The surface this antibody Fv covers, on a transcriptional regulator from Cupriavidus, is made of helices and adjoining loops. It presents positively charged lysines and arginines alongside a tryptophan, a histidine and polar glutamines. All structures and binding effects here are computed, and none has been tested by experiment.

Target sequence: MMQFMDKFRTYLKSIKPAGVAELAEKVGTSPGQLWQIAGGHRLCREKLAIEIEKATNRAVCVEDLRPDVDWSYLRGSESCD

Starting binder: VH: QVQLQQSGADLVRPGASVKLSCTASGFSIIDNSIHWVKQRPEQGLEWIGRIIPETGEAKYAPKFQDKATLTADTSSNTAYLQLSSLTSEDTAVYYCGRGYFIDSWGQGTTLTVSS VL: DIVMTQSQKLMSTSVGDRVSITCKASQIIDDDVAWYQQKPGQSPKPLIYLADDRFTGVPDRFTGSGSGTDFTLTINNVQSDDLADYFCLQYLQMPYTFGAGTKLELK

This is the structural model for those sequences.
Amino acid sequence: MMQFMDKFRTYLKSIKPAGVAELAEKVGTSPGQLWQIAGGHRLCREKLAIEIEKATNRAVCVEDLRPDVDWSYLRGSESCD
Amino acid sequence: QVQLQQSGADLVRPGASVKLSCTASGFSIIDNSIHWVKQRPEQGLEWIGRIIPETGEAKYAPKFQDKATLTADTSSNTAYLQLSSLTSEDTAVYYCGRGYFIDSWGQGTTLTVSS
Amino acid sequence: DIVMTQSQKLMSTSVGDRVSITCKASQIIDDDVAWYQQKPGQSPKPLIYLADDRFTGVPDRFTGSGSGTDFTLTINNVQSDDLADYFCLQYLQMPYTFGAGTKLELK
């Protein structure tokens, strides 16, 4: 479970320190909270996972942050009327 | 200011249990993992485990799996280390620490187990 | 468990010197290494995380380097206040494991 954060951890390492601060601001959290998530020390809530995917232009996807959620179903489903 | 304030020194008898506390100020433990570390002069620093207070999930080093219990009370901003079946090997200084990198440490609690 | 080995238990130095303290991991780790300073009777103080990033407030004379298995904490222009125990920590995986420490003392 914790190993699933390797892509996010690698991404943050590639943009530190200024890029981590910029991402945190874009998604409405702190740099410290991004690191807690990347290390598996705090759960990434679904809304934040979506914001991170958007802000990173899919360099980090919701599947990287919450592999326990069936995102593939949502990505393949039609709009719910 | 980030601070972790630990409970005071304790002297206990073998076979007893003890519950050590670690109260945070300047941050909320709901947003940070809390780690516990044991230090003895000849044994160095040993990671006991960490708790994620938001979920209550704890992980332990194998050596401490049957010795330690980590809990947290987010309403009092306090994490706890409970040690059971105390022996002289449990005499040590115990630290709590904040977060993935352990970027802040409490002042330590000295536990003495003596008959 | 990942073993972190600090092969030098004691290092003697002089004020103004450059000192390098090493830490070797028993398997390849990313850069998930932190360094701590501890003085007698005190709790550890954070110095370095991610192998080469300084924690806030740590003087520039402390630098970290390395990747893979070999990591180094370098202290440039050693001050008397830098005389302490130094230890590394790996946090790539649980259990977290510490090096046994390196004591830095004056010649």

Numbering runs sequentially along each chain. Binder residues carry the label VH or VL, and all others belong to the target. The parent sequence is the best design so far.

## Trial 1: VH G99N/Y100N

After VH G99N/Y100N, does the antibody bind more or less tightly?

Prediction: Far less tightly. In the parent's CDR-H3, VH Gly99 grazes Gln36, while VH Tyr100 lies against Trp35, Gly39 and His41 and makes a backbone hydrogen bond to Gln36. The variant has no reliable bound structure. Losing the ring or the glycine's flexibility could be responsible.

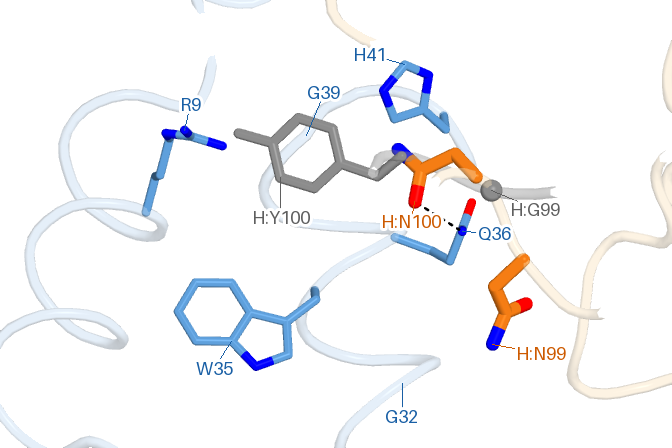
VH G99N/Y100N near Trp35, Gln36 and His41, with old side chains gray, new ones orange and target residues blue. Here and below, any dashes link polar atoms that lie close in one sampled model; some don't hold up in repeat predictions, and the text doesn't count them.

## Trial 2: VH Y100Q

True or false: with VH Y100Q, the antibody no longer binds as well as the parent sequence?

Prediction: False; it binds about as well. VH Gln100 still touches His41 and hydrogen-bonds to the Trp35 backbone, while VH Ser33 gains a backbone hydrogen bond to Gln36. Polar contacts apparently compensate for the missing ring. The parent stays.

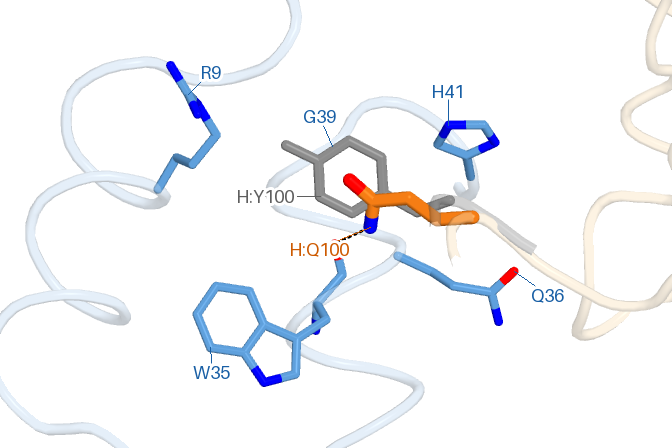
VH Y100Q beside target Trp35, Gln36 and His41.

## Trial 3: VH I52H

Compared with the parent sequence, does VH I52H improve binding?

Prediction: No, binding declines. VH Ile52, in CDR-H2, rests against His41, and the histidine variant cannot be placed with confidence. A flat, polar ring may fit poorly where a branched hydrocarbon sits.

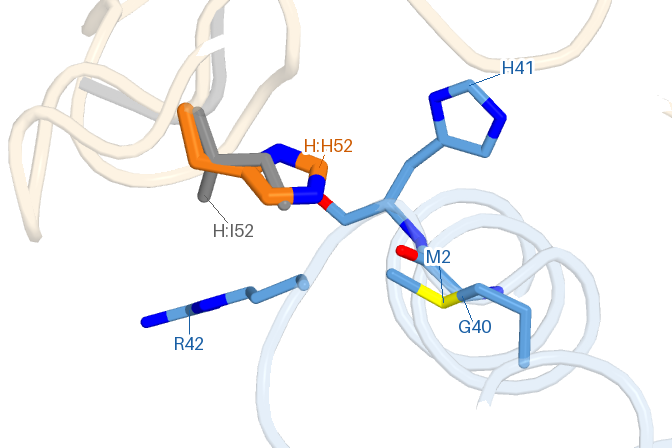
VH I52H laid onto the parent's pose, near target Gly40, His41 and Arg42.

## Trial 4: VH I52Y

What is your best estimate: does VH I52Y strengthen, weaken or preserve binding?

Prediction: It weakens binding. Again the isoleucine touching His41 is replaced, and no dependable pose emerges. Two different rings now fare worse, suggesting that this spot prefers a compact aliphatic side chain.

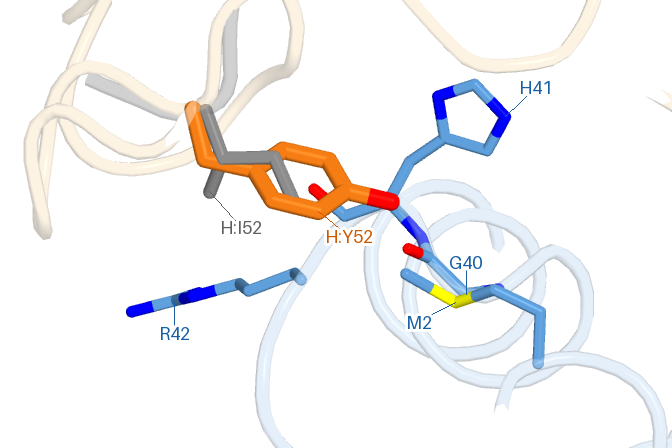
VH I52Y laid onto the parent's pose, near target Gly40, His41 and Arg42.

## Trial 5: VH R50L/VL D32Q

What is the effect of VH R50L/VL D32Q on binding?

Prediction: Neutral. VH Arg50, in CDR-H2, leans on His41, which leucine scarcely reaches. In CDR-L1, VL Gln32 touches Arg9 but lacks the aspartate's salt bridges to Arg9 and Lys13. A new backbone hydrogen bond between VH Ser33 and Gln36 may offset these losses. Neither mutation is kept.

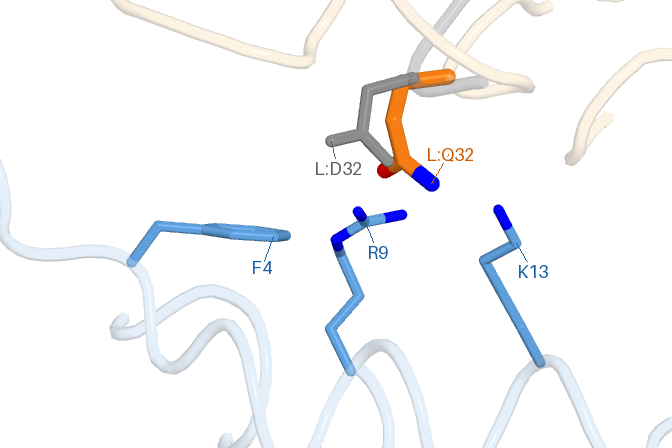
VL D32Q beside target Arg9 and Lys13.

## Trial 6: VH R50Y

Is the VH R50Y version a better binder than the parent sequence?

Prediction: Yes, it is the better binder. Tyrosine packs against His41 as arginine does, and VH Ser33 gains its backbone hydrogen bond to Gln36. That bond also appears in the neutral trials, so the likelier explanation is an aromatic ring suiting the histidine, perhaps helped by removing positive charge near a basic surface. VH R50Y joins the parent sequence.

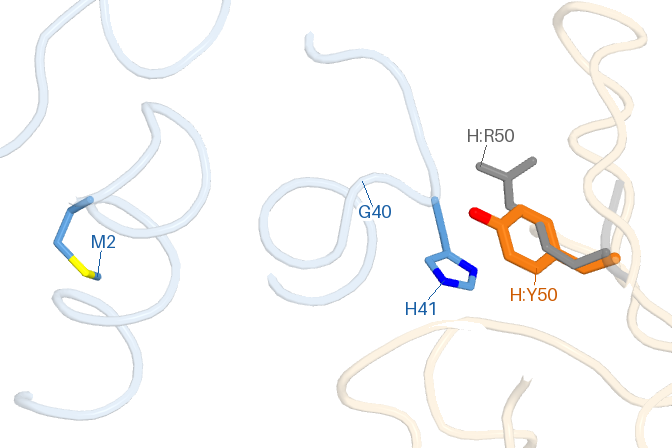
VH R50Y beside target Gly40 and His41.

## Trial 7: VL D53W/Y96R

After VL D53W/Y96R, is the target held more or less tightly?

Prediction: More tightly. In CDR-L2, VL Asp53 forms a salt bridge with Lys16, whereas tryptophan spreads across Lys13, Lys16, Pro17, Val20 and Trp35. In CDR-L3, VL Arg96 loses the tyrosine's hydrogen bond to His41 and only brushes it. Hydrogen bonds to Gln36 move from VH Asp31 and VH Asn32 to VH Ser33 and VH Tyr100, and VL Asp31 gains a salt bridge to Arg9.

Burying nonpolar surface, including the lysines' hydrocarbon stems, plausibly drives the gain, though this trial cannot separate the mutations. Both are carried forward.

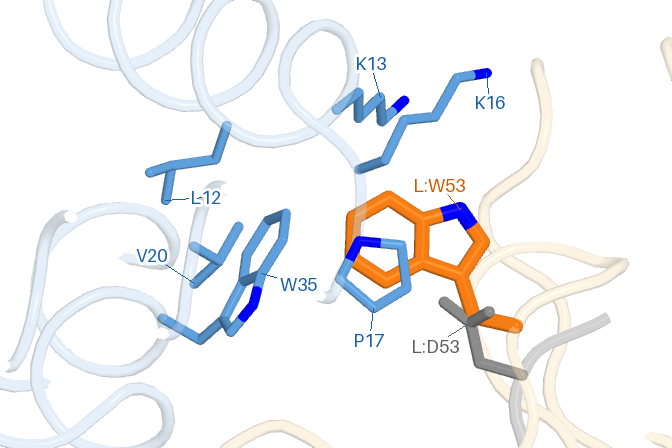
VL D53W among target Lys13, Lys16, Pro17, Val20 and Trp35.

## Trial 8: VL W53Q

True or false: VL W53Q leaves the antibody binding less well than the parent sequence?

Prediction: True, it binds less well. Of the patch beneath VL Trp53, glutamine retains only Pro17. Elsewhere, VL Asp32 gains a salt bridge to Lys13, while VL Asp31 loses Arg9 and VH Ser33 loses its hydrogen bond to Gln36. The broad indole ring appears to matter, and it stays.

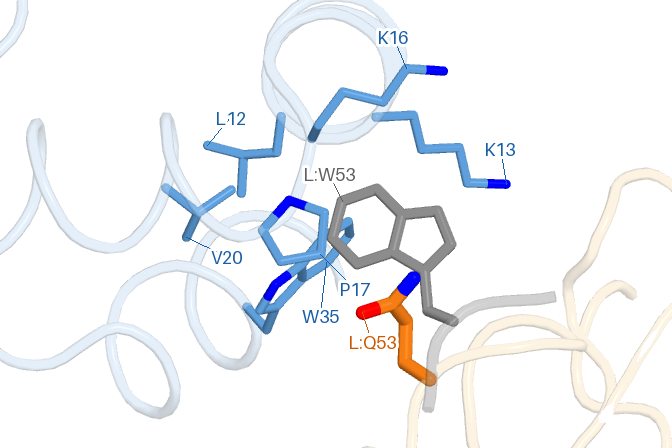
VL W53Q near target Lys16, Pro17 and Val20.

## Trial 9: VL L50P

Does VL L50P improve on the parent's binding?

Prediction: No, binding declines. VL Leu50, in CDR-L2, nestles against Lys13 and Trp35, while proline makes no lasting contact. VL Asp30 and VL Asp31 also lose salt bridges to Arg9, although other contacts form. Proline probably lacks the reach and may distort the loop.

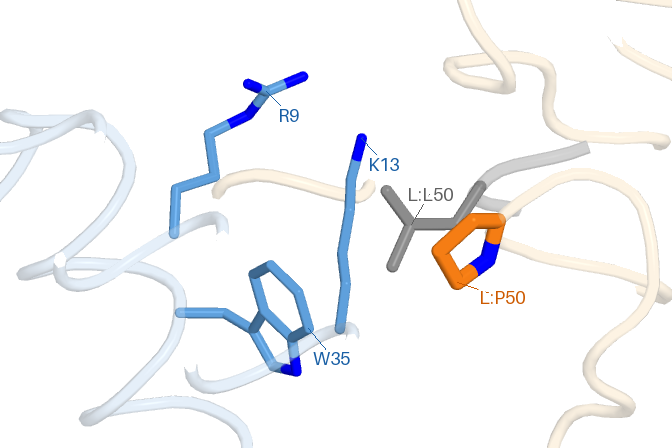
VL L50P near target Arg9, Lys13 and Trp35.

## Trial 10: VH H35Y

Would you expect VH H35Y to strengthen, weaken or preserve binding?

Prediction: It weakens binding greatly. VH His35, in CDR-H1, hardly meets His41, whereas tyrosine both packs against it and hydrogen-bonds to it. These contacts do not explain the loss. One possibility is that the larger ring crowds neighbouring antibody residues.

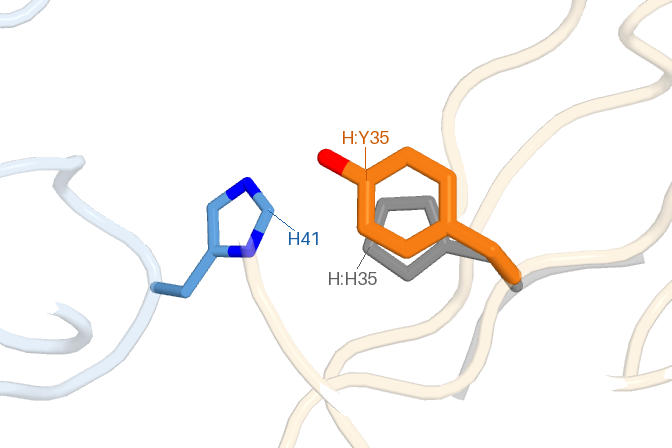
VH H35Y beside target His41.

## Trial 11: VH F101Y

What verdict describes the effect of VH F101Y on binding?

Prediction: Negative. Both rings at this CDR-H3 position lie against Trp35, so the contacts offer no explanation. The added hydroxyl may be costly to bury without a partner.

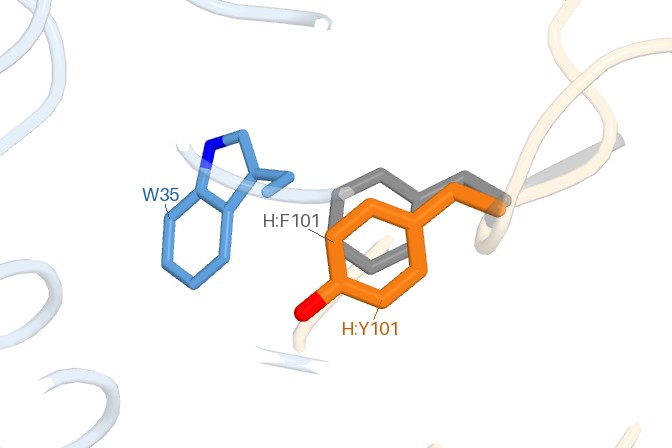
VH F101Y beside target Trp35.

## Trial 12: VH N32D/Y50R

Does VH N32D/Y50R make a better binder than the parent sequence?

Prediction: No, a far poorer one. VH Asn32, in CDR-H1, only skims Gln33 and Gln36; aspartate adds a hydrogen bond to Gln36 and a backbone one to Arg42. However, the antibody shifts, VH Arg50 largely loses the tyrosine's contact with His41, and VH Asp31 lets go of Gln33 and Arg42. Undoing the earlier tyrosine gain probably contributes, but each mutation's share is unknown.

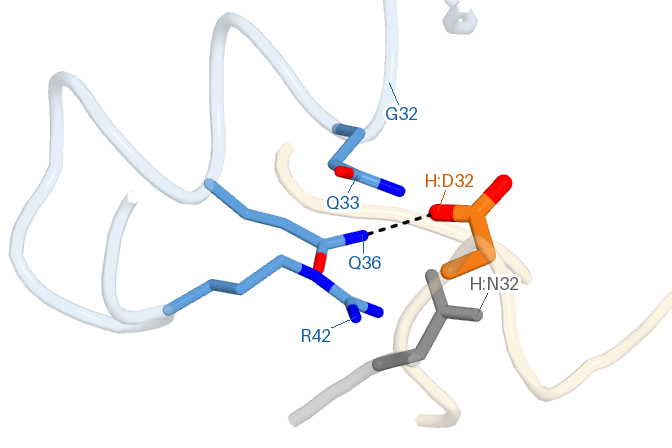
VH N32D near target Gln33, Gln36 and Arg42.

## Trial 13: VH S33R/Y100L

With VH S33R/Y100L, is binding tighter or looser?

Prediction: Much looser. In the parent, VH Ser33 of CDR-H1 hydrogen-bonds to Gln36 and His41, and VH Tyr100 covers Gly39 and His41. The variant yields no trustworthy pose. A long, positive arginine may not fit the serine's niche, although the leucine could also be at fault.

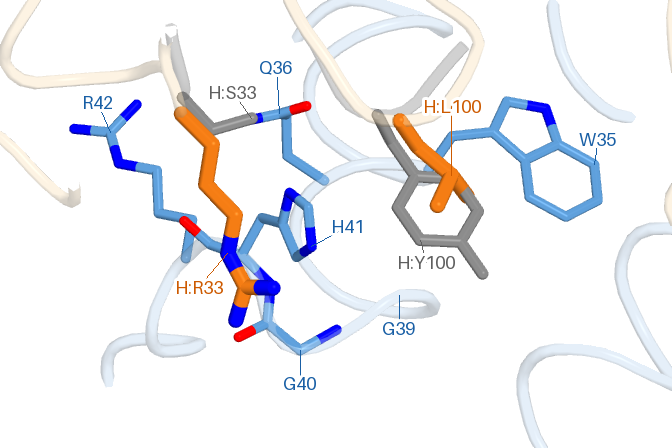
VH S33R/Y100L laid onto the parent's pose, near target Gln36, Gly39 and His41.

## Trial 14: VL L50I

True or false: with VL L50I, binding falls short of the parent's?

Prediction: False; it binds better. Isoleucine touches Lys13 and Trp35 just as leucine does. VL Asp32 gains a salt bridge to Lys13, while VL Asp30 loses those to Arg9 and Lys13, and VL Asp31 loses Arg9. This exchange does not clearly explain the gain; branching nearer the backbone may give a snugger fit. The mutation is kept.

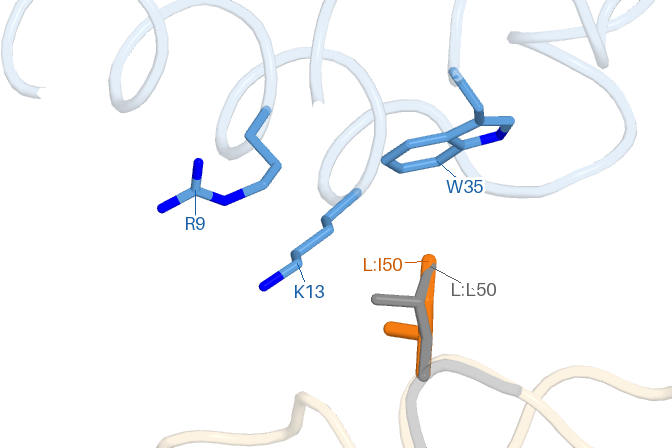
VL L50I near target Arg9, Lys13 and Trp35.

## Trial 15: VL W53S

Set against this parent sequence, does VL W53S improve binding?

Prediction: No, binding declines. Serine just grazes Pro17, giving up the tryptophan's packing there and against Lys13, Lys16, Val20 and Trp35. As with glutamine, a smaller polar side chain seems unable to cover this patch.

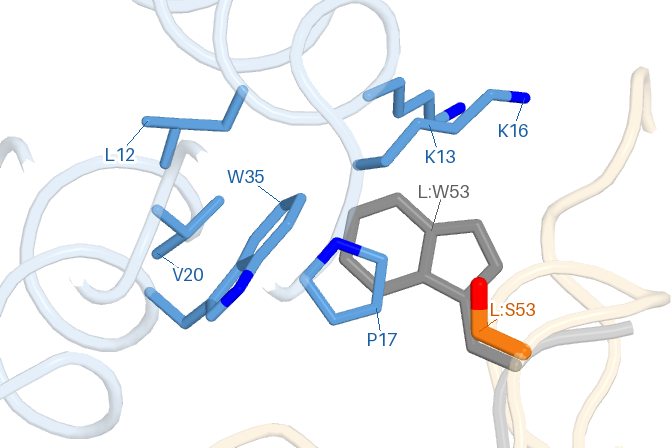
VL W53S near target Lys16, Pro17, Val20 and Trp35.

## Trial 16: VH D31Y/S33T

By your estimate, does VH D31Y/S33T strengthen, weaken or preserve binding?

Prediction: It preserves binding. In CDR-H1, VH Thr33 keeps the serine's hydrogen bonds to Gln36 and His41. VH Tyr31 still contacts Gln33 and Arg42 and adds a backbone hydrogen bond to Gln36. That may balance the loss of salt bridges from VH Asp31 and VH Glu54 to Arg42. The parent stays.

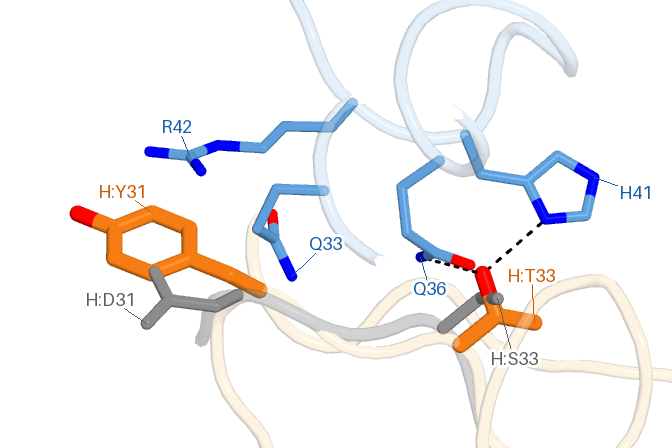
VH D31Y/S33T near target Gln33, Gln36, His41 and Arg42.

## What the target wants

The best design carries VH R50Y and VL L50I/D53W/Y96R, and is predicted to bind far better than the starting antibody.

Final binder: VH: QVQLQQSGADLVRPGASVKLSCTASGFSIIDNSIHWVKQRPEQGLEWIGYIIPETGEAKYAPKFQDKATLTADTSSNTAYLQLSSLTSEDTAVYYCGRGYFIDSWGQGTTLTVSS VL: DIVMTQSQKLMSTSVGDRVSITCKASQIIDDDVAWYQQKPGQSPKPLIYIADWRFTGVPDRFTGSGSGTDFTLTINNVQSDDLADYFCLQYLQMPRTFGAGTKLELK

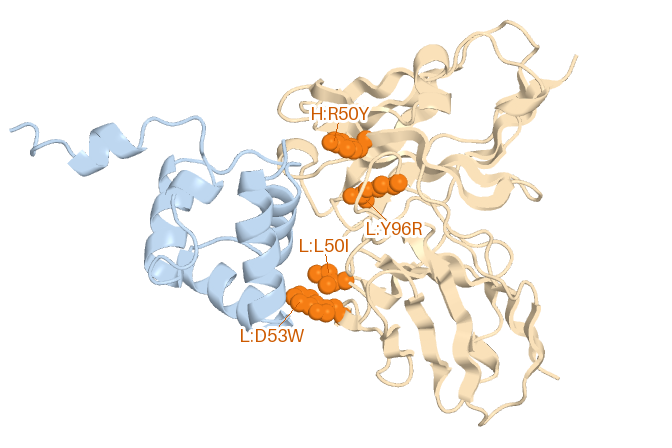
The final complex, with the target pale blue, the binder pale orange and side chains that differ from the start as orange spheres.

Around the target's Trp35, the predictions favor nonpolar packing: tryptophan at VL 53 reaching across to Pro17 and Val20, isoleucine at VL 50, and phenylalanine at VH 101. Around His41, they favor tyrosine at VH 50, isoleucine at VH 52, and a small hydroxyl side chain at VH 33. VH 100 accepts tyrosine or glutamine, while the separate value of VL Arg96 is unknown.

Acidic residues at VH 31, VH 54, VL 31 and VL 32 complement the target's Arg42, Arg45 and Lys13, though some of these salt bridges can be traded without predicted loss. The predictions argue against smaller polar residues at VL 53, proline at VL 50, rings at VH 52, and tyrosine at VH 35 or VH 101. They also strongly disfavor the pairs VH G99N/Y100N, VH N32D/Y50R and VH S33R/Y100L.